# Pairing a minibinder with an exposed strand of YbeY

An exposed β-strand beside a helix poses a mixed chemical problem: its backbone needs hydrogen-bond partners, its nonpolar side chains need cover, and its charges need water or a counter-charge. The target here is such a site on YbeY, a ribonuclease of 16S rRNA maturation from Rhodanobacteraceae, possibly represented by a single domain. All structures are computed, as is every verdict on whether binding rises, falls or holds; nothing is measured.

Target sequence: MTEERLVFGVTVDQLDELNTLLRTITAHGDVITVGCDEPLHPQTVSTLGEVVFNAALAVREVFDRIEAQKL

Starting binder, 82 residues: SNAFLYVDDEDGGVRFLIMPVNPDTVVVLVELADGSKHTVTIDTREESEFDVYNSDGELVVIIRMIKNEDGTPMVVISMIDN

Structure prediction before any mutation:
């Protein structure tokens, strides 16, 4: 008898959210990298770091939702 | 810079890489237990089903684009036990 076992499910919205978060992290990391020629102000570094940190937390939250959803 | 999801179904010996290439397109790479590799290209705007066969001609994986009851499009991956 053929049996189907679900392995994985993800919404397109969750994939889009992950892409947006990745782009946010990349863009802020790029600013830090480009700024190597002129030192960034400490507050600017702190703000960039906060955005990266919060985006990473949001990635975890997306994964938690994916893990929790039932198909 | 796109997010790629790696899914390892250890029990079935199958691995998946889910690549949201652009807003309307998701590509799924599948490596079956027999070592064969398959590429499925999904249009996220339409429901669809893609059947993946092993080297013996058996159906082993189904990949679907479905819409949930609320209309949310979803990629669903299943193994088939024969």

The binder's seventh strand, residues 73–81, pairs with the target backbone from E3 to V12, while its first three strands face target F8 and the helix bearing L15. Swaps are always in the binder, and each mutant is built on, and compared with, the best design so far.

## The paired strand and its neighbors

The first swap is I77V. Binder I77 makes backbone hydrogen bonds with target V7 and F8. The substitution is predicted to be neutral for affinity and is not kept. Valine preserves the bonds and rests against target F8, so either β-branched residue appears to suit the strand.

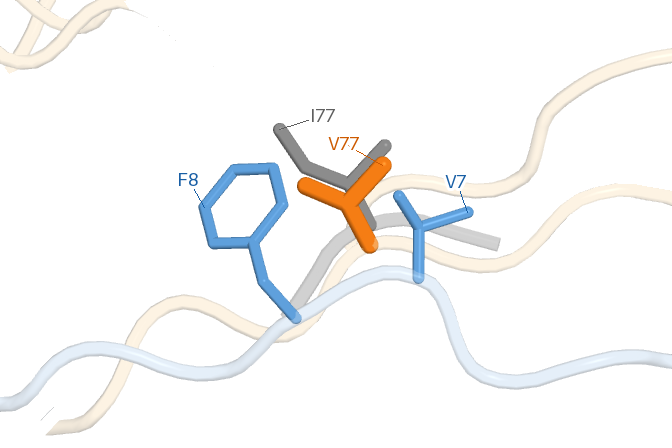
I77V beside target V7 and F8, with the old side chain gray, the new one orange and target residues blue. Each close-up shows one of several predicted models, with close polar atoms joined by dashes; only those that persist from model to model count as bonds in the text.

In L5K/I62T/I80L, binder L5 starts out against target F8, V10, L15, L18 and F63, while I62 grazes target E4 and I80 leans on it. The modelled interaction is weakened. None of the new residues holds a steady contact, and binder A3 loses target L18 and N19. Placing charged lysine at a nonpolar patch is the likeliest cost, though it is not isolated.

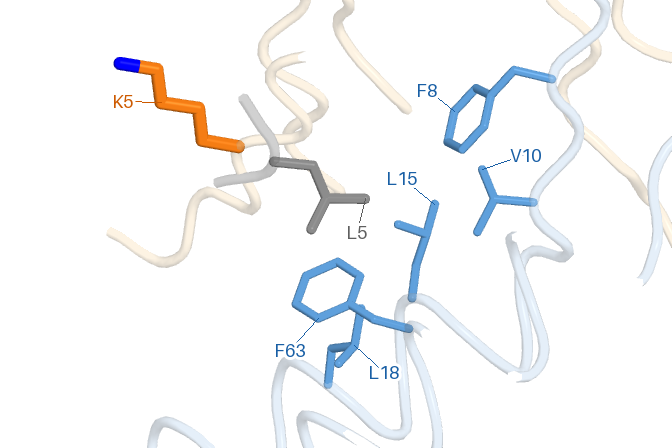
L5K with target F8, V10, L15, L18 and F63.

F16V/V76A/N82F alters binder V76, which contacts target L71, and F16 and N82, which brush target V7 and T2, respectively. The prediction is a regression from the best design so far. F82 meets target T2, but V16 has no stable partner and A76 only skims target L6, F8 and G9. Lost nonpolar bulk may be responsible.

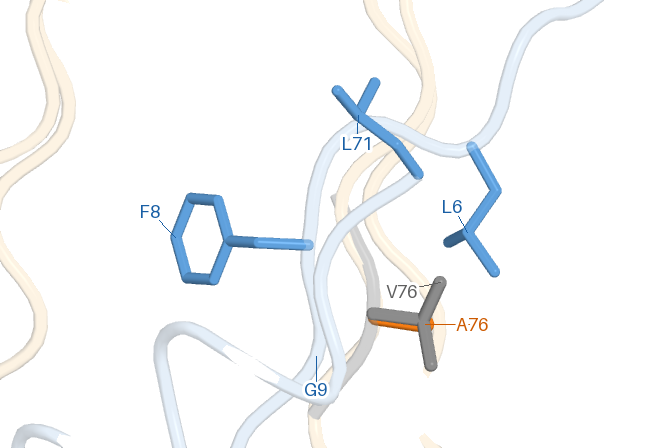
V76A with target L6, F8, G9 and L71.

Next comes I62V/M65F/D81F. Binder I62 and M65 lightly touch target E4 and V12, respectively, and D81 pairs its backbone with target E3, close to that residue's like charge. The swaps reduce predicted affinity. F65 now meets target V12 and F81 meets R5, but binder T44 and M79 lose those same partners and V62 drifts out of contact. The rings may simply displace existing packing.

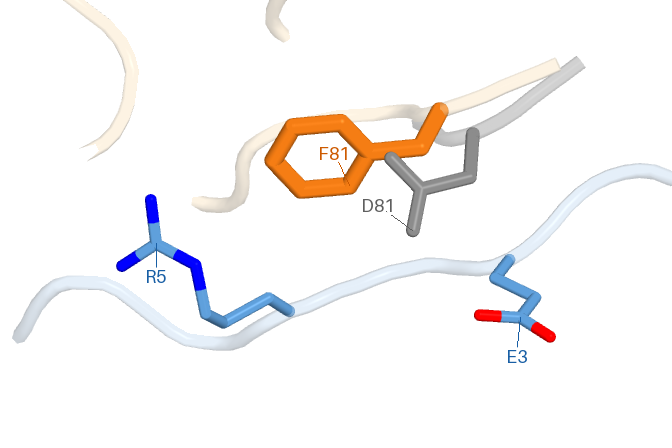
D81F with target E3 and R5.

## The helix face and the edges of the sheet

P20L changes a proline in the binder's second strand that contacts only target L15. The computed interaction is strengthened, and the mutant becomes the best design so far. Leucine reaches target V12, L15 and D16, and its backbone hydrogen-bonds to target N19. The gain plausibly comes from a branched nonpolar side chain against the helix, together with a backbone NH that proline lacks.

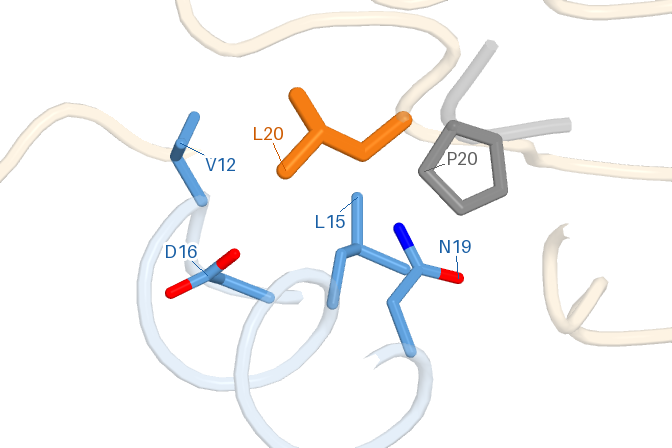
P20L with target V12, L15, D16 and N19.

N2Q/D81N involves binder N2, in faint contact with target N19 and L22, and D81, paired with target E3. The models show no real change, and the swaps are left behind. Q2 remains peripheral and N81 keeps the backbone bond, suggesting that the charge at position 81 matters little.

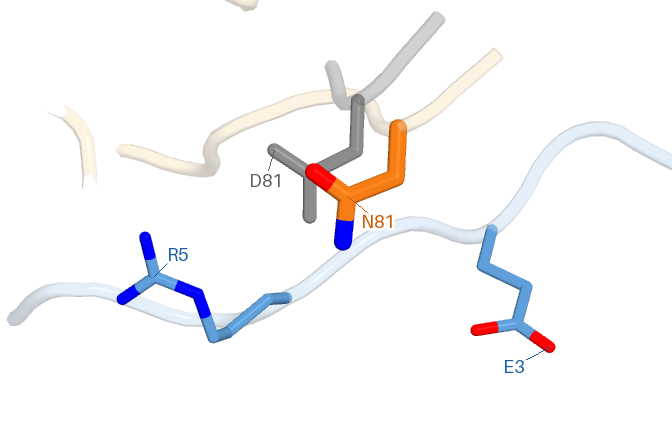
D81N with target E3 and R5.

In L5Q/S78I, binder L5 initially covers target F8, V10 and F63, while S78 hydrogen-bonds to target E4 and touches L6. The pair lowers predicted affinity. I78 meets target E4 without the hydrogen bond, and Q5 disengages. Binder F4 moves onto target F8, F63 and I66, evidently without compensating. A polar residue at position 5 is again suspect, although the isoleucine may contribute.

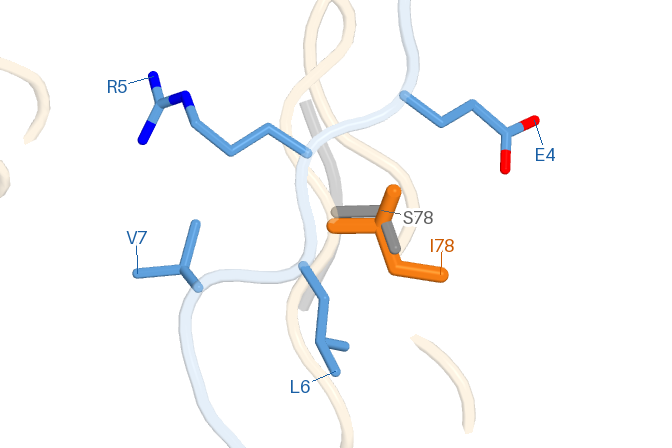
S78I with target E4, R5, L6 and V7.

T44E/V76L replaces binder T44, which sits against target V12, and V76, now only loosely near target L6, F8, G9 and L71. The modelled interaction is preserved, and neither swap is retained. E44 still touches target V12, and L76 settles against target L6 and L71. Position 76 seems to have room for a larger aliphatic group without rewarding it.

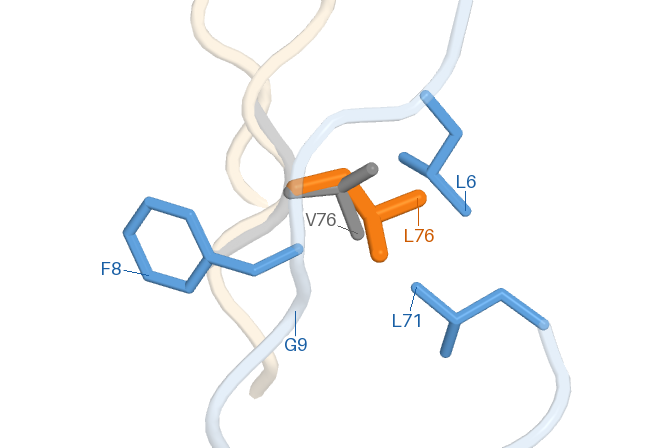
V76L with target L6, F8, G9 and L71.

M79E concerns a binder methionine that pairs its backbone with target R5 and lies across R5 and V7. The mutant is predicted to match the best design so far, which stands. Glutamate keeps the backbone bond and the target V7 contact and forms a salt bridge with R5. That ion pair may only repay the packing and hydration given up.

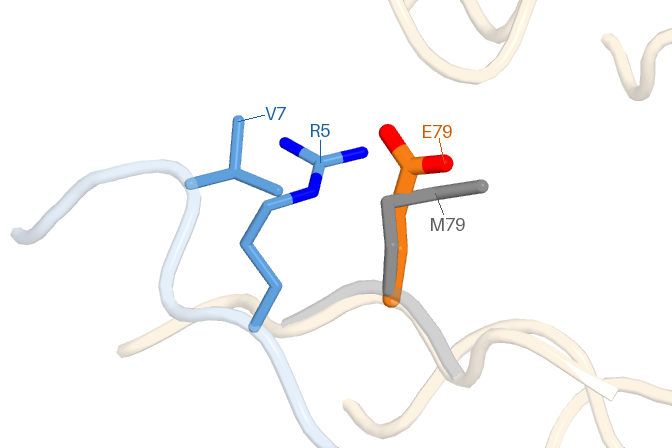
M79E with target R5 and V7.

L20H swaps the binder leucine that spans target V12, L15 and D16 and bonds through its backbone to N19. The substitution reduces computed affinity. Histidine touches the same V12, L15 and D16, even hydrogen-bonding to the aspartate, but the bond to N19 disappears. A flat, polar ring probably fits here less well than an aliphatic branch, whatever its reach.

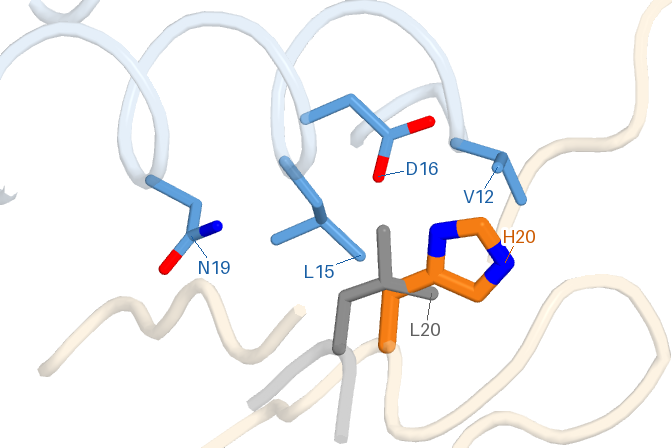
L20H with target V12, L15, D16 and N19.

## The second and seventh strands

I18V/T72K alters binder I18, which lies against target F8 and L15, and T72, which touches target T11. The predicted interaction is strengthened, and both swaps are carried forward. V18 keeps both nonpolar partners, K72 forms a salt bridge with target D13, and binder V26 and M74 pick up target L15 and Q69, respectively. Better packing or charge pairing could explain the gain; the two are not separated.

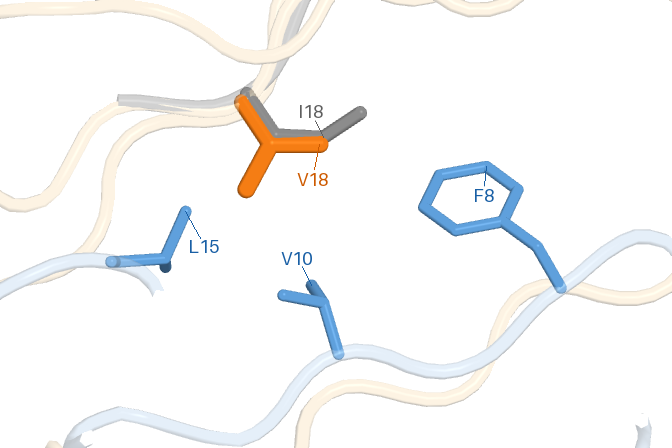
I18V with target F8, V10 and L15.

In F4S/M19Q/I77V, binder F4 and M19 have no lasting target contact, while I77 pairs with target V7 and F8 and touches the F8 side chain. The prediction is an improvement, making this the best design so far. S4 and Q19 stay off the interface, and V77 repeats the contacts of isoleucine. The contacts do not explain the result, and I77V alone was neutral in the starting design.

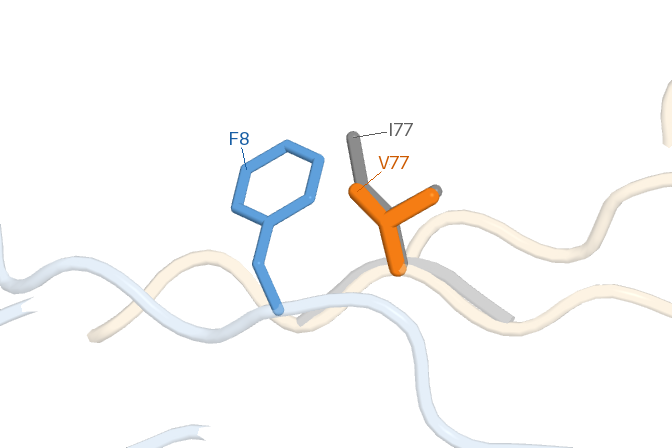
I77V with target F8.

V75P/V76L/D81I lies wholly in the paired strand. Binder V75 makes a backbone bond with target V10, V76 skims target L6, F8 and G9, and D81 pairs with target E3 and now forms a salt bridge with R5. The swaps are neutral for predicted affinity and are dropped. The backbone pairing survives, P75 meets target T11, L76 meets L6, and I81 lies along E3, E4 and R5. Added packing may offset the lost salt bridge.

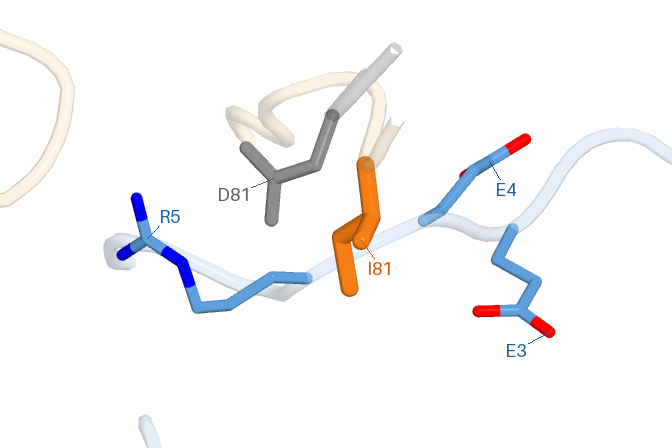
D81I with target E3, E4 and R5.

## The helix contact and its surroundings

L20P/V77I restores two starting residues. Binder L20 touches target V12, L15, D16 and N19, while V77 pairs with the target strand and rests on F8. The modelled interaction is weakened. I77 retains the contacts of valine, whereas P20 keeps only target L15 and loses the backbone bond to N19. Given the earlier single swaps, proline is the probable cause.

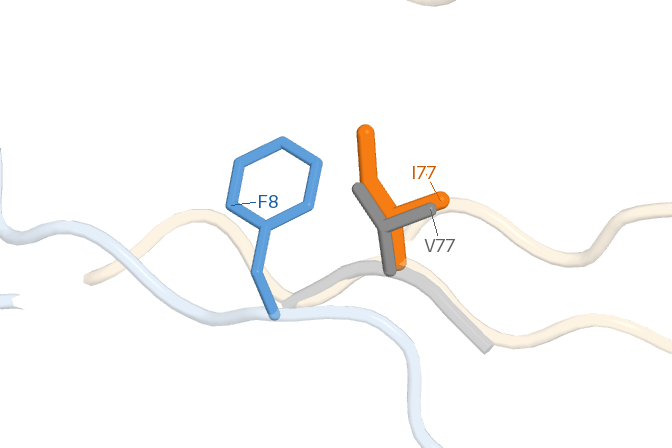
V77I with target F8.

L20A/V26L changes the same binder leucine on the helix face together with V26, which also contacts target L15. The computed result is a regression from the best design so far. L26 stays on target L15, but A20 only grazes L15 and N19, without the hydrogen bond. Alanine is probably too small, and enlarging residue 26 does not rescue it.

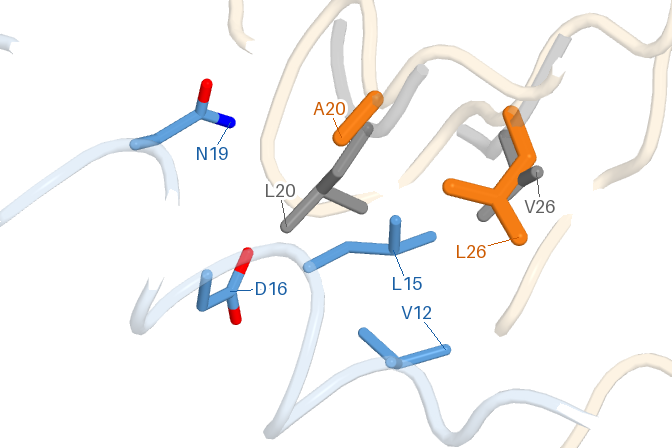
L20A and V26L with target V12, L15, D16 and N19.

D11E/N68L/K72E replaces binder D11 and N68, marginal neighbors of target R5 and T11, respectively, and K72, the salt-bridge partner of target D13. The combination leaves predicted affinity about level and is not adopted. E11 forms a salt bridge with target R5, L68 stays marginal, and E72 hydrogen-bonds to target T11 while approaching the like charge of D13. Gains and losses may cancel, or the K72 bridge may be worth little.

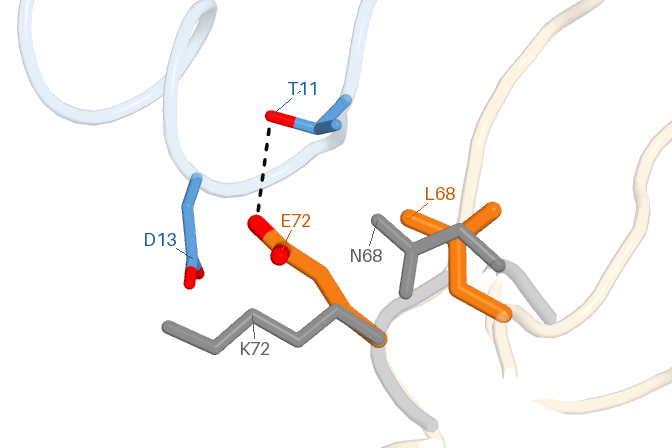
K72E and N68L with target T11 and D13.

In L20I/S78A/I80M, binder L20 starts with its contacts to target V12, L15, D16 and N19, while S78 hydrogen-bonds to target E4 and I80 rests against it. The predicted interaction is preserved, and the swaps are not kept. A78 loses the hydrogen bond but touches target E4 and L6, and M80 stays on E4. I20 retains just target L15 and the backbone bond to N19, suggesting that these matter more than reaching V12 and D16.

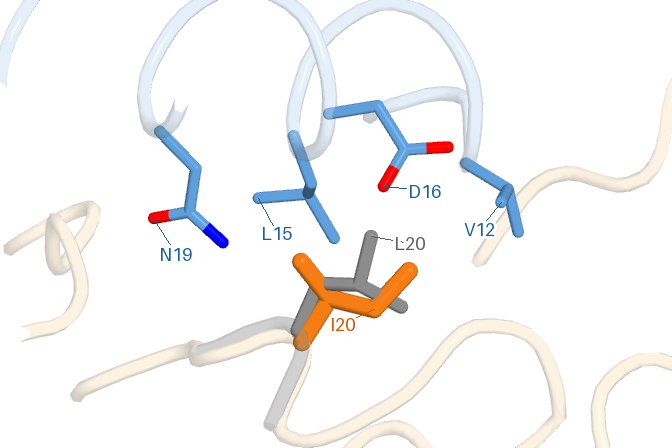
L20I with target V12, L15, D16 and N19.

## What the site asks of a binder

The best design overall carries F4S/I18V/M19Q/P20L/T72K/I77V. It is predicted to bind far better than the starting design, with a confidently modelled interface.

Final binder: SNASLYVDDEDGGVRFLVQLVNPDTVVVLVELADGSKHTVTIDTREESEFDVYNSDGELVVIIRMIKNEDGKPMVVVSMIDN

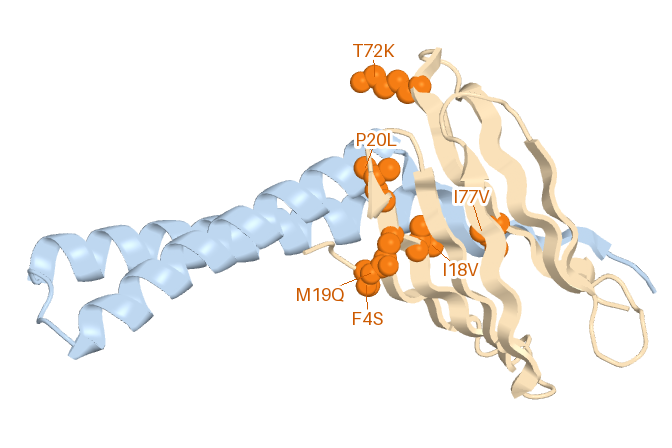
The final complex, with the target pale blue, the binder pale orange and side chains that differ from the start as orange spheres.

The predictions favor a continuous strand pairing, through binder positions 73, 75, 77, 79 and 81, backed by nonpolar cover for target F8, V10, L15 and F63. That cover comes from leucine at binder position 5, F16, and aliphatic residues at 7, 18, 26 and 77. The clearest preference is at position 20, where leucine, or apparently isoleucine, meets target L15 and leaves the backbone free to bond with N19.

Charge pairing appears more negotiable. The final binder sets D9 and D81 against target R5, R64 against E4 and K72 against D13, yet mutants that add a bridge at 79 or surrender one at 72 or 81 are computed to bind about equally well. Valine or leucine serves at binder position 76, and serine or alanine at 78.

The predictions argue against proline, histidine or alanine at position 20 and, less directly, against polar or charged residues at 5. Shrinking 16 and 76, placing isoleucine at 78 and adding aromatic rings at 65 and 81 also warrant caution, although each appears only alongside other swaps.